The target is an MPN domain-containing protein from Alphaproteobacteria.

Target sequence: MSLVISTALLESIRTHARTAGSEECCGLLLGARESGHVAAVLPAANVAAEPRHFFEIDPAVLLRAHREARTGGPAILGHYHSHPEGNPTPSPVDAAMAQGDGEIWLLVGSNGAAQAWRAVPSGRLHGRFEPIALVEADAPPAAG

Starting minibinder: DEDAEFLLRLARRRIRFIRAHGHSREAAAAFLSRLYSVFSEENEDSDDKEEVLRLFRRLIRRR

Here is the predicted structure of the unmutated complex.
């Protein structure tokens, strides 16, 4: 499986990370599960108590996305977050938070480098994550 | 109610994580307060509010 995302959407994620400065940013990836195509990015407030070191997606954003997915809108593919001072590689804390449910984790590091991962029950990185291809496209998928 | 079930599942996930990794009670309380606020806006008279309160109490009961 690959994660396919337009240059425009990936740059919007990088801009979110830059605006957050030394704090982790986060948001949701919405699109088509079968193809792995990101149709939309939904930025969220990081509501963690220590946002320089942790992220917590605002549950209001999660609820909105969940509602839209169950009423015919795009599926929730997973989320993104940033490591303002580090690599786009999941940490042991990320592994402890992950559910091993096949969710996509898109990480952006300090220099804007992006890597995609899938949370699985027995992944090679920290027992949780497997790398997946991140494919940058020129335009988002057409309607749908 | 599907919204309430989703929010309760999210709350249970976070409580399990906090218990397993000994994270700050303050961080847990902040997240659960935000979650409860979202829950209250969407489910004013739901029985699911009592389930959320039970999860809060279990987190605090560590004492």
């Amino acid at each position: 499986m690959s994660l396919v995302i337009s240059t425009a959407l990936l740059e919007s994620i990088r801009t979110h990370a830059r605006t957050a400065g030394s704090e982790e940013c986060c948001g949701l990836l919405l699109g088509a599960r079968e193809s792995g195509h990101v149709a939309a990015v939904l930025p969220a407030a990081n509501v963690a108590a220590e946002p320089r070191h942790f992220f917590e997606i605002d549950p209001a954003v999660l609820l909105r996305a969940h509602r839209e997915a169950r009423t015919g809108g795009p599926a929730i593919l997973g989320h993104y977050h940033s490591h303002p001072e580090g690599n786009p590689t999941p940490s042991p804390v990320d592994a402890a938070m992950a559910q091993g449910d096949g969710e996509i984790w898109l990480l952006v590091g300090s220099n804007g480098a992006a890597q995609a991962w899938r949370a699985v029950p027995s992944g090679r990185l920290h027992g949780r994550f497997e790398p997946i291809a991140l494919v940058e496209a020129d335009a988002p998928p057409a309607a749908g | 109610d599907e919204d309430a079930e989703f929010l309760l599942r999210l709350a249970r996930r976070r409580i399990r994580f906090i218990r397993a990794h000994g994270h700050s009670r303050e961080a847990a309380a902040a997240f659960l307060s935000r979650l409860y606020s979202v829950f209250s806006e969407e489910n004013e008279d739901s029985d699911d509010k009592e389930e959320v309160l039970r999860l809060f109490r279990r987190l605090i009961r560590r004492r």

All structures and effects described here come from computer prediction, and none has been measured in a lab.

The first mutant is E2R+L10F, made from the starting design, which serves as the reference until a mutant outdoes it. In the binder's first helix, E2 forms a salt bridge with target R70 and L10 rests against target L62. The pair is predicted to weaken binding, and no reliable bound structure emerges. Arginine facing R70 would turn attraction into repulsion, though the bulkier F10 may also contribute.

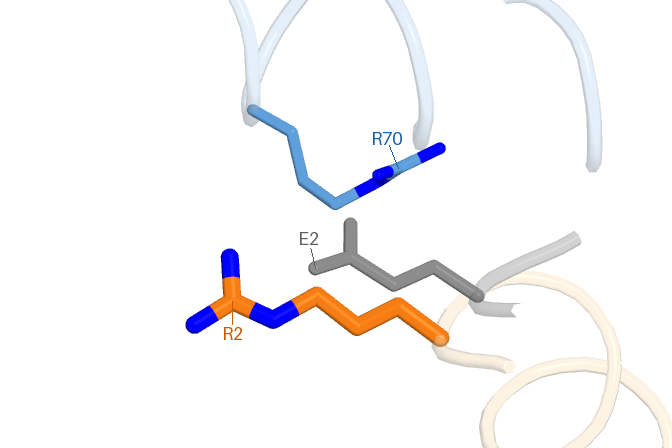
E2R beside target R70, with the old side chain in gray, the new one in orange and the target in blue. Throughout, dashed lines are the polar contacts of just the one model drawn; only those that persist from model to model count as bonds in the text.

L35V+E42Y alters the second helix, where L35 touches target P59, and E42 lies against target L63 and R67, pairing with the arginine's charge. Predicted binding is essentially unchanged, so the reference stays. V35 still reaches P59, Y42 covers L63 and R67, and binder F17 picks up target V93. The tyrosine's broad surface may make up for the lost salt bridge.

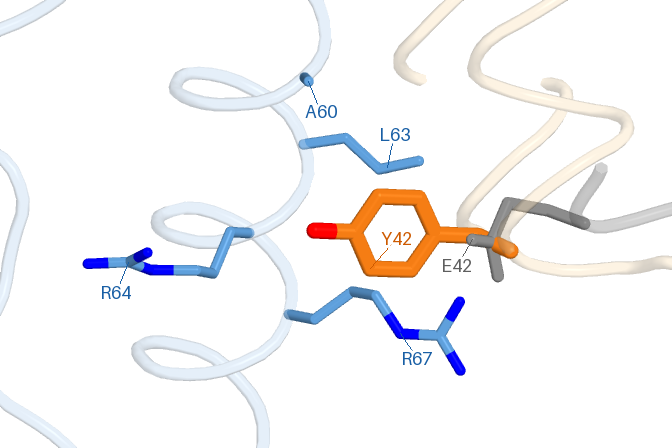
E42Y with target A60, L63, R64 and R67.

E2F+A27K replaces the glutamate paired with target R70 and a second-helix alanine that grazes target A49. This mutant is predicted to impair binding severely and is dropped. Its placement is too uncertain to read contacts from. Phenylalanine cannot supply a negative charge for R70, and a long lysine may fit poorly near A49.

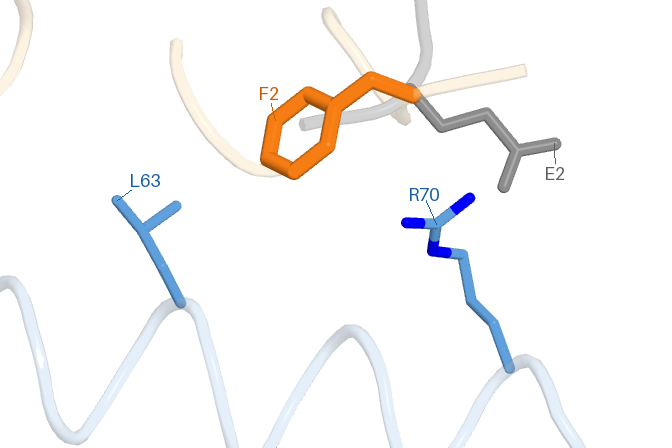
E2F with target L63 and R70.

In E2K+L7Q, the partner of target R70 changes along with L7, which just brushes target L63. Binding is predicted to weaken greatly, with no dependable docked arrangement. Every swap of E2 has removed its charge and fared poorly, suggesting that the salt bridge matters, although each came with a second swap.

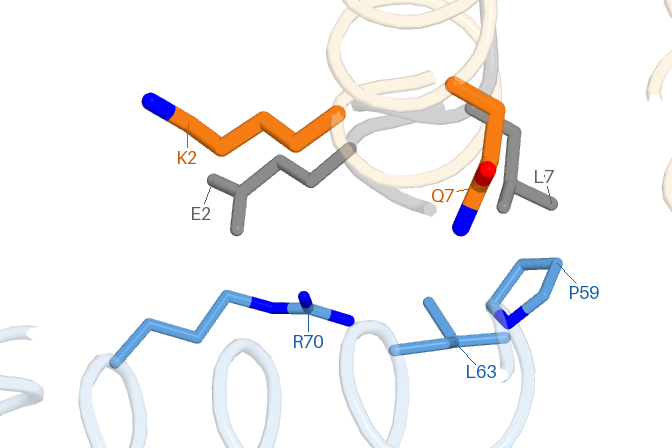
E2K and L7Q near target P59, L63 and R70, with the mutant laid onto the earlier design's pose.

H23Q+F31Y changes a loop histidine touching target F54 and a second-helix phenylalanine lying over target E56 and P59. Together the swaps are predicted to strengthen binding, and the mutant becomes the reference. Both new residues keep the old partners, while the backbone of binder E42 gains a hydrogen bond to target R67. Tyrosine preserves the ring against P59 and adds a hydroxyl that may suit the polar surroundings of E56, but the credit cannot be divided between the swaps.

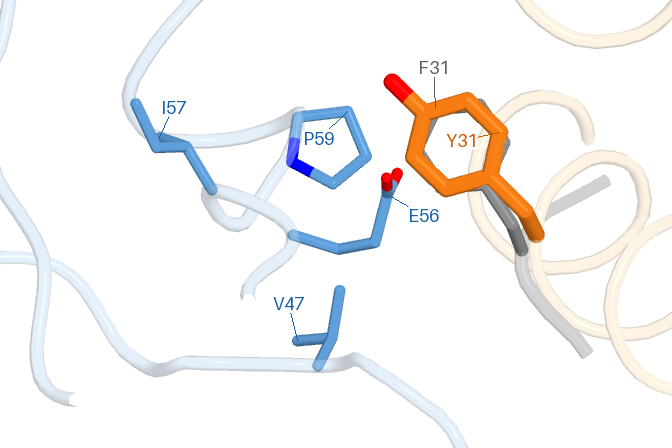
F31Y with target V47, E56, I57 and P59.

Next comes R14K+E42Y+L53A. Binder R14 lies along target E56 and forms a salt bridge with it, E42 engages target L63 and R67, and L53 in the third helix has no lasting target contact. The combination is predicted to improve binding, and all three swaps carry forward. K14 keeps the salt bridge with less surface contact. Y42 leans on L63 and R67 without the glutamate's polar bonds, and binder Q23 leaves target F54. These contacts do not explain the gain, and E42Y was earlier part of a neutral mutant, so its own share is unclear.

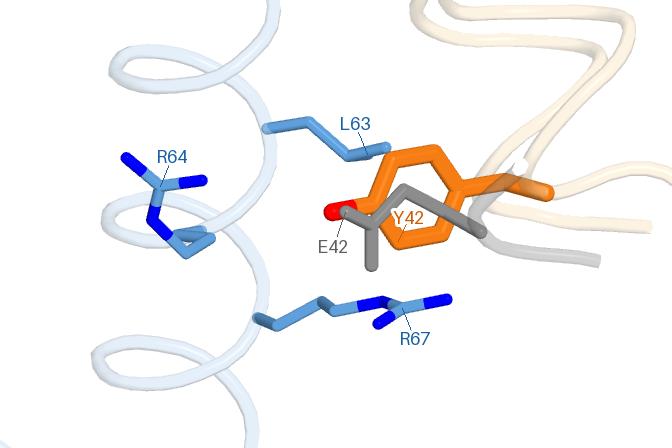
E42Y with target L63, R64 and R67.

D3Y+F17Y+L35R changes three interface residues. Binder D3 touches target L63 and forms salt bridges with R67 and R70, F17 sits on target A96 and M97, and L35 meets target P59. The mutant is predicted to weaken binding drastically and is set aside. No trustworthy complex is obtained. Losing the acid beside the arginines, adding a hydroxyl to a nonpolar patch and putting a charge against proline are all plausible causes.

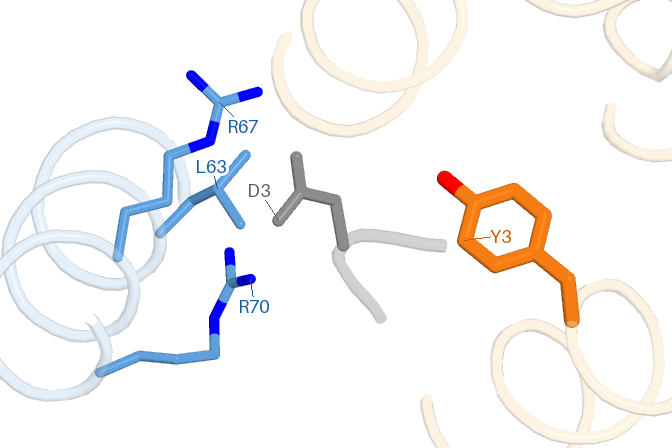
D3Y near target L63, R67 and R70, with the mutant laid onto the earlier design's pose.

D1N+A30R swaps the binder's first residue and a second-helix alanine, neither in steady contact with the target. The pair is predicted to strengthen binding and becomes the new reference. N1 remains free, and R30 only skims target A49. Elsewhere, binder V38 reaches target L63, and Y42 gains a hydrogen bond to target R64 and another, through its backbone, to R67. Binder D3 lies less closely against R67 but keeps its salt bridge. The benefit may be indirect, arising from a better-seated second helix.

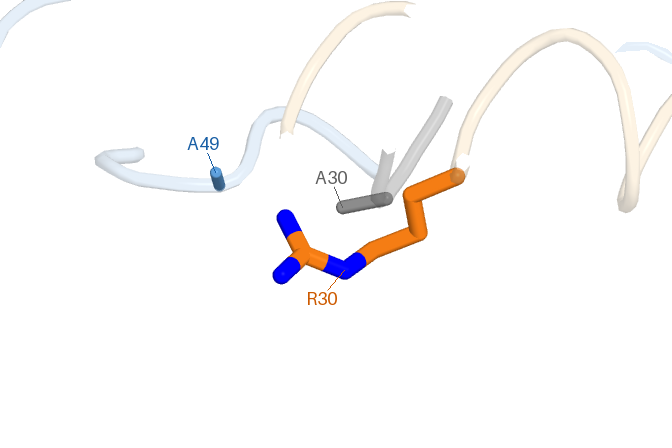
A30R beside target A49.

L10I+Y42W replaces a leucine now only lightly touching target L62, plus the tyrosine that spans target L63, R64 and R67. These swaps are predicted to impair binding, so neither is kept. I10 makes fuller contact with L62, binder Y31 reaches target V47, and W42 covers the same residues as tyrosine and retains the backbone bond. The hydrogen bond to R64 disappears, however, and the added packing may not repay that loss.

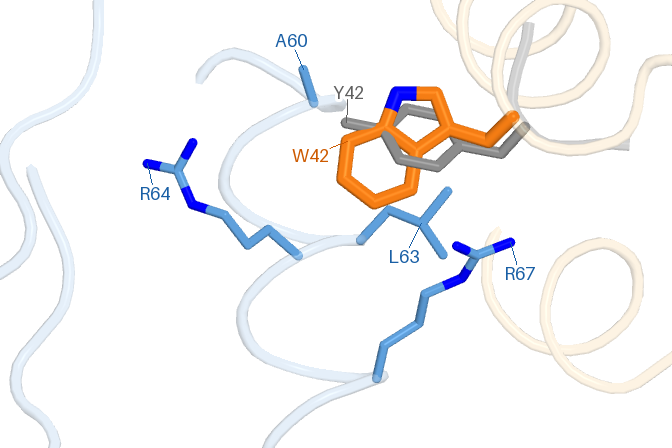
Y42W with target A60, L63, R64 and R67.

R34P+L35R alters neighbors in the second helix that both touch target P59, with R34 also forming a salt bridge to target D58. The mutant is predicted to weaken binding sharply, and its position on the target is unresolved. Proline removes the charge pair and, lacking a backbone NH, probably disrupts the helix. Arginine at 35 again puts a charge where a nonpolar side chain sat.

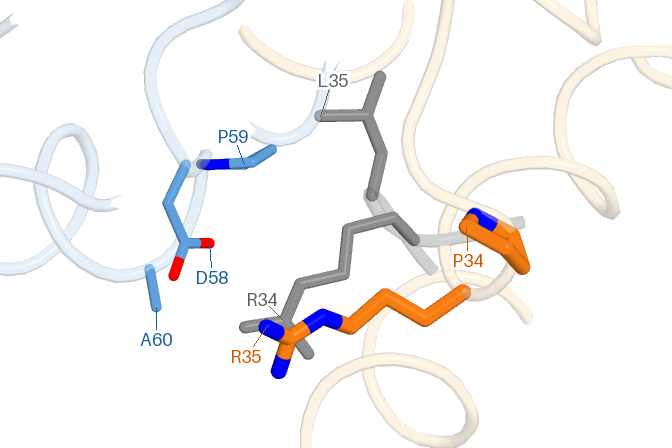
R34P and L35R near target D58, P59 and A60, with the mutant laid onto the earlier design's pose.

S33Q is a single swap at a second-helix position with no persistent target contact. It leaves predicted binding about where it was and is not adopted. Q33 also stays clear of the target, so exchanging one polar side chain for another probably matters little here.

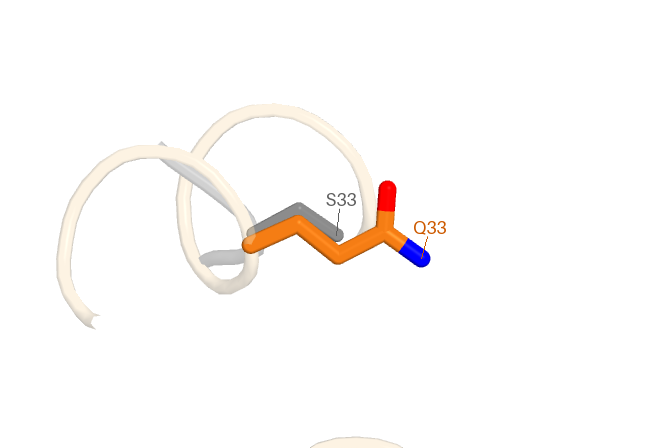
S33Q, with no target residue close enough to be drawn.

In R13Y+V38T+Y42Q, the outgoing arginine touches target Q99, the valine nestles against target P59, A60 and L63, and the tyrosine engages target L63, R64 and R67. The set is predicted to impair binding heavily, and the reference stands. Y13 keeps Q99 and hydrogen-bonds to the backbone of target M97, while T38 keeps the valine's neighbors. Q42 hydrogen-bonds to R67 but gives up L63 and R64. Binder R34 touches target V47 and loses its salt bridge to D58. The new hydrogen bonds seem a poor trade for those losses and for placing threonine's hydroxyl in a nonpolar spot.

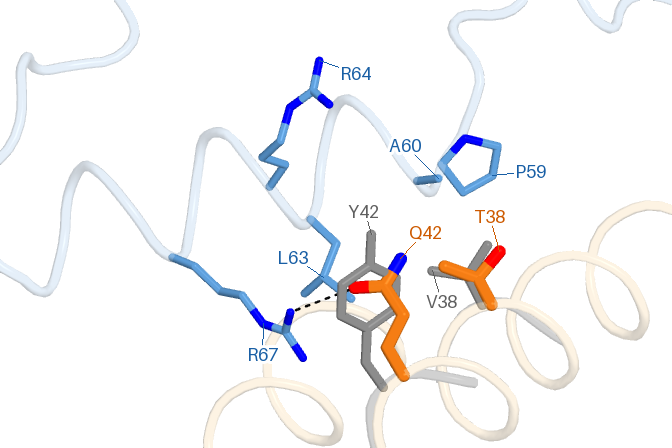
Y42Q and V38T with target P59, A60, L63, R64 and R67.

R9L+R13K exchanges first-helix arginines, R9 grazing target H66 and R13 resting on target Q99. No real change in binding is predicted, and the swaps are not retained. L9 has no steady partner, while K13 still meets Q99. Neither contact appears to need arginine specifically.

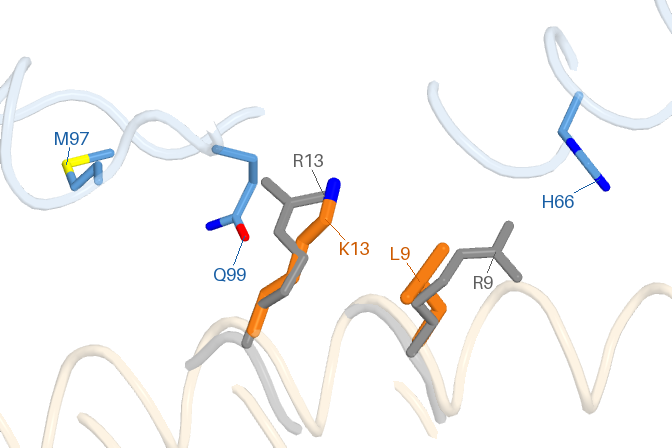
R13K and R9L with target H66, M97 and Q99.

D3N+Y42F changes the aspartate paired with target R67 and R70, and the tyrosine hydrogen-bonded to target R64 and R67. This mutant is predicted to weaken binding and goes no further. N3 touches target L63 and R67 without forming salt bridges, and F42 keeps the tyrosine's packing without its hydrogen bonds. Since both shapes are nearly preserved, the lost polar interactions are the likely cause, though either swap could dominate.

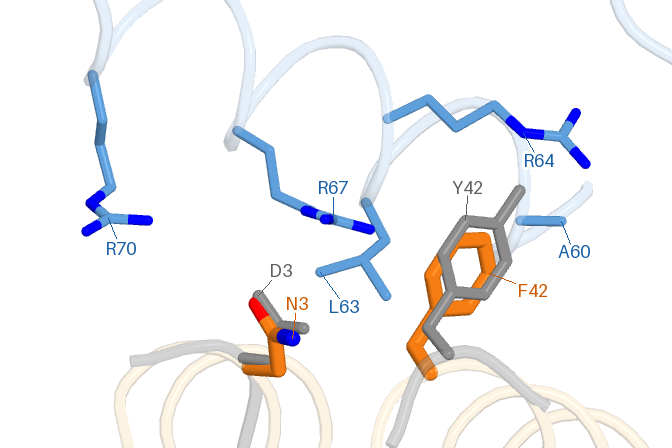
Y42F and D3N with target A60, L63, R64, R67 and R70.

D3N+V38A combines the same swap beside target R67 and R70 with a change to the valine seated on target P59, A60 and L63. Binding is predicted to be greatly impaired, and no convincing bound structure results. The drop exceeds that of D3N+Y42F, which hints that the valine's bulk matters: alanine would leave a gap against this nonpolar patch.

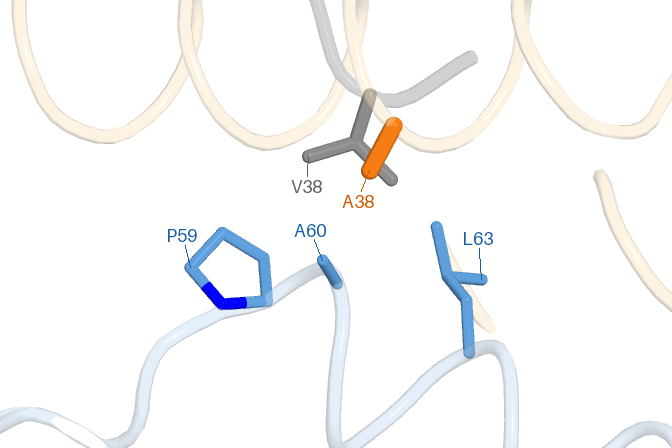
V38A with target P59, A60 and L63.

F6R+R30L replaces a first-helix ring lying across target L62, L63 and H66, and the arginine skimming target A49. The swaps are predicted to weaken binding substantially and are discarded. R6 touches and hydrogen-bonds to H66, but abandons the leucines and brings its positive charge near target R70. L30 settles on A49, binder R13 hydrogen-bonds to target Q99, and binder K14 lies closer along target E56. Lost hydrophobic cover and charge repulsion at position 6 probably outweigh these gains.

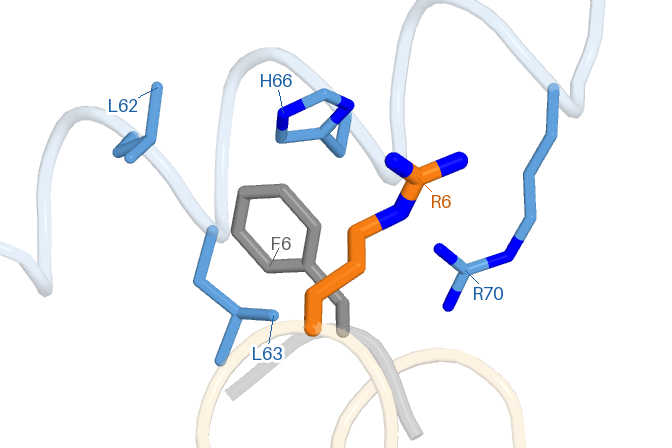
F6R with target L62, L63, H66 and R70.

R63V changes the binder's C-terminal residue, which has no stable contact with the target. The swap is predicted to improve binding, making this mutant the reference. V63 does not engage the target either, though binder F17 now reaches target V93. The swap acts alone, but the contacts offer no direct explanation for its effect.

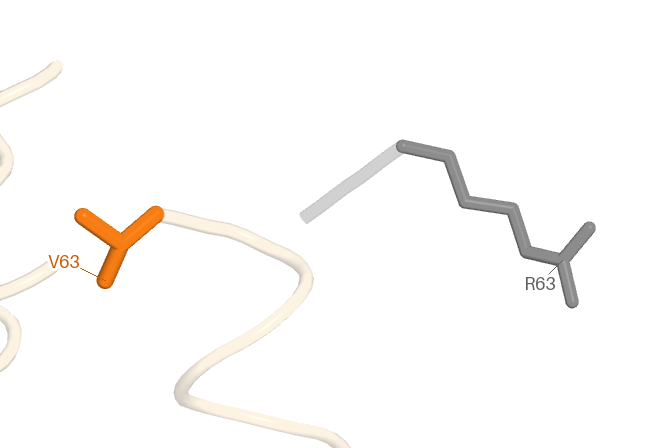
R63V, with the old binder laid onto the new pose and no target residue close enough to be drawn.

L7M+K14N+L35W swaps a leucine brushing target L63, the lysine paired with target E56 and the leucine against target P59. The mutant is predicted to impair binding severely and is not kept. Its bound arrangement cannot be established. Asparagine cannot form the salt bridge, and tryptophan may be too large for a place where leucine and valine both fit.

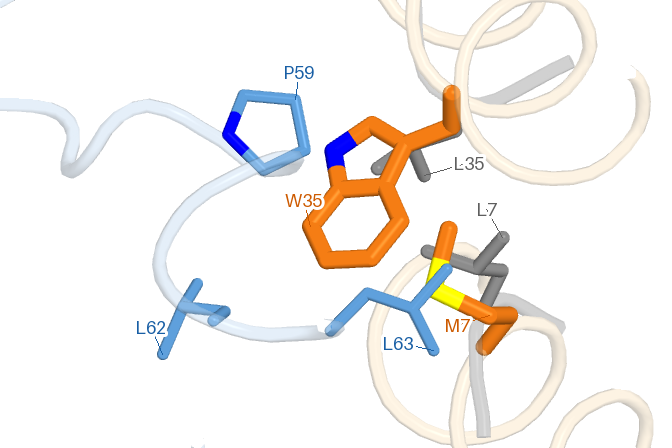
L35W and L7M with target P59, L62 and L63.

The best design overall is the reference reached with R63V, carrying D1N+R14K+H23Q+A30R+F31Y+E42Y+L53A+R63V. It is predicted to bind far more strongly than the starting design, and its interface is modelled with confidence.

Final sequence: NEDAEFLLRLARRKIRFIRAHGQSREAAARYLSRLYSVFSEYNEDSDDKEEVARLFRRLIRRV

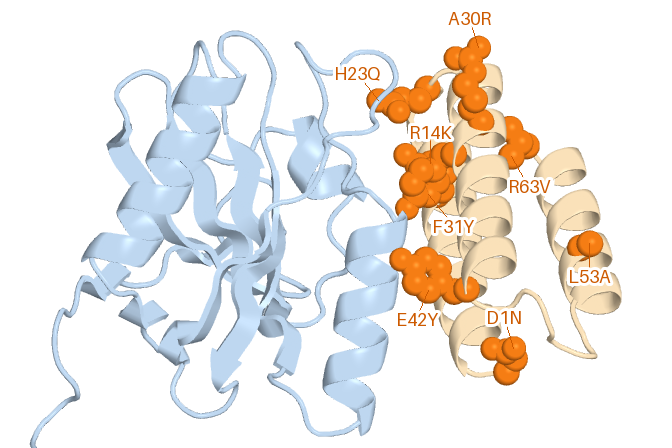
The final complex, with the target in pale blue, the binder in pale orange and the side chains that differ from the start as orange spheres.

For this target, the predictions favor a nonpolar center bordered by complementary charges, with the caution that most swaps were tested in groups. The target helix bearing P59, A60, L62 and L63 is covered by aromatic residues at binder positions 6 and 31, a modest aliphatic side chain at 35 and valine at 38. Binder F17 and H21 rest on target A96, with F17 extending to V93 and M97, while arginine or lysine at 13 can meet target Q99.

Around that center, the predictions favor acids at binder positions 2 and 3 facing target R70 and R67, lysine or arginine at 14 for target E56, and arginine at 34 for target D58. At 42 they favor tyrosine, which combines a ring against target L63 with hydrogen bonding to R64 and R67. They argue against positive charges near target R70, neutralizing the paired charges, proline in the second helix, a charged or oversized residue at 35, and a smaller or polar one at 38. Positions away from the interface also deserve testing, since swaps there can improve predicted binding even when the contacts do not show why.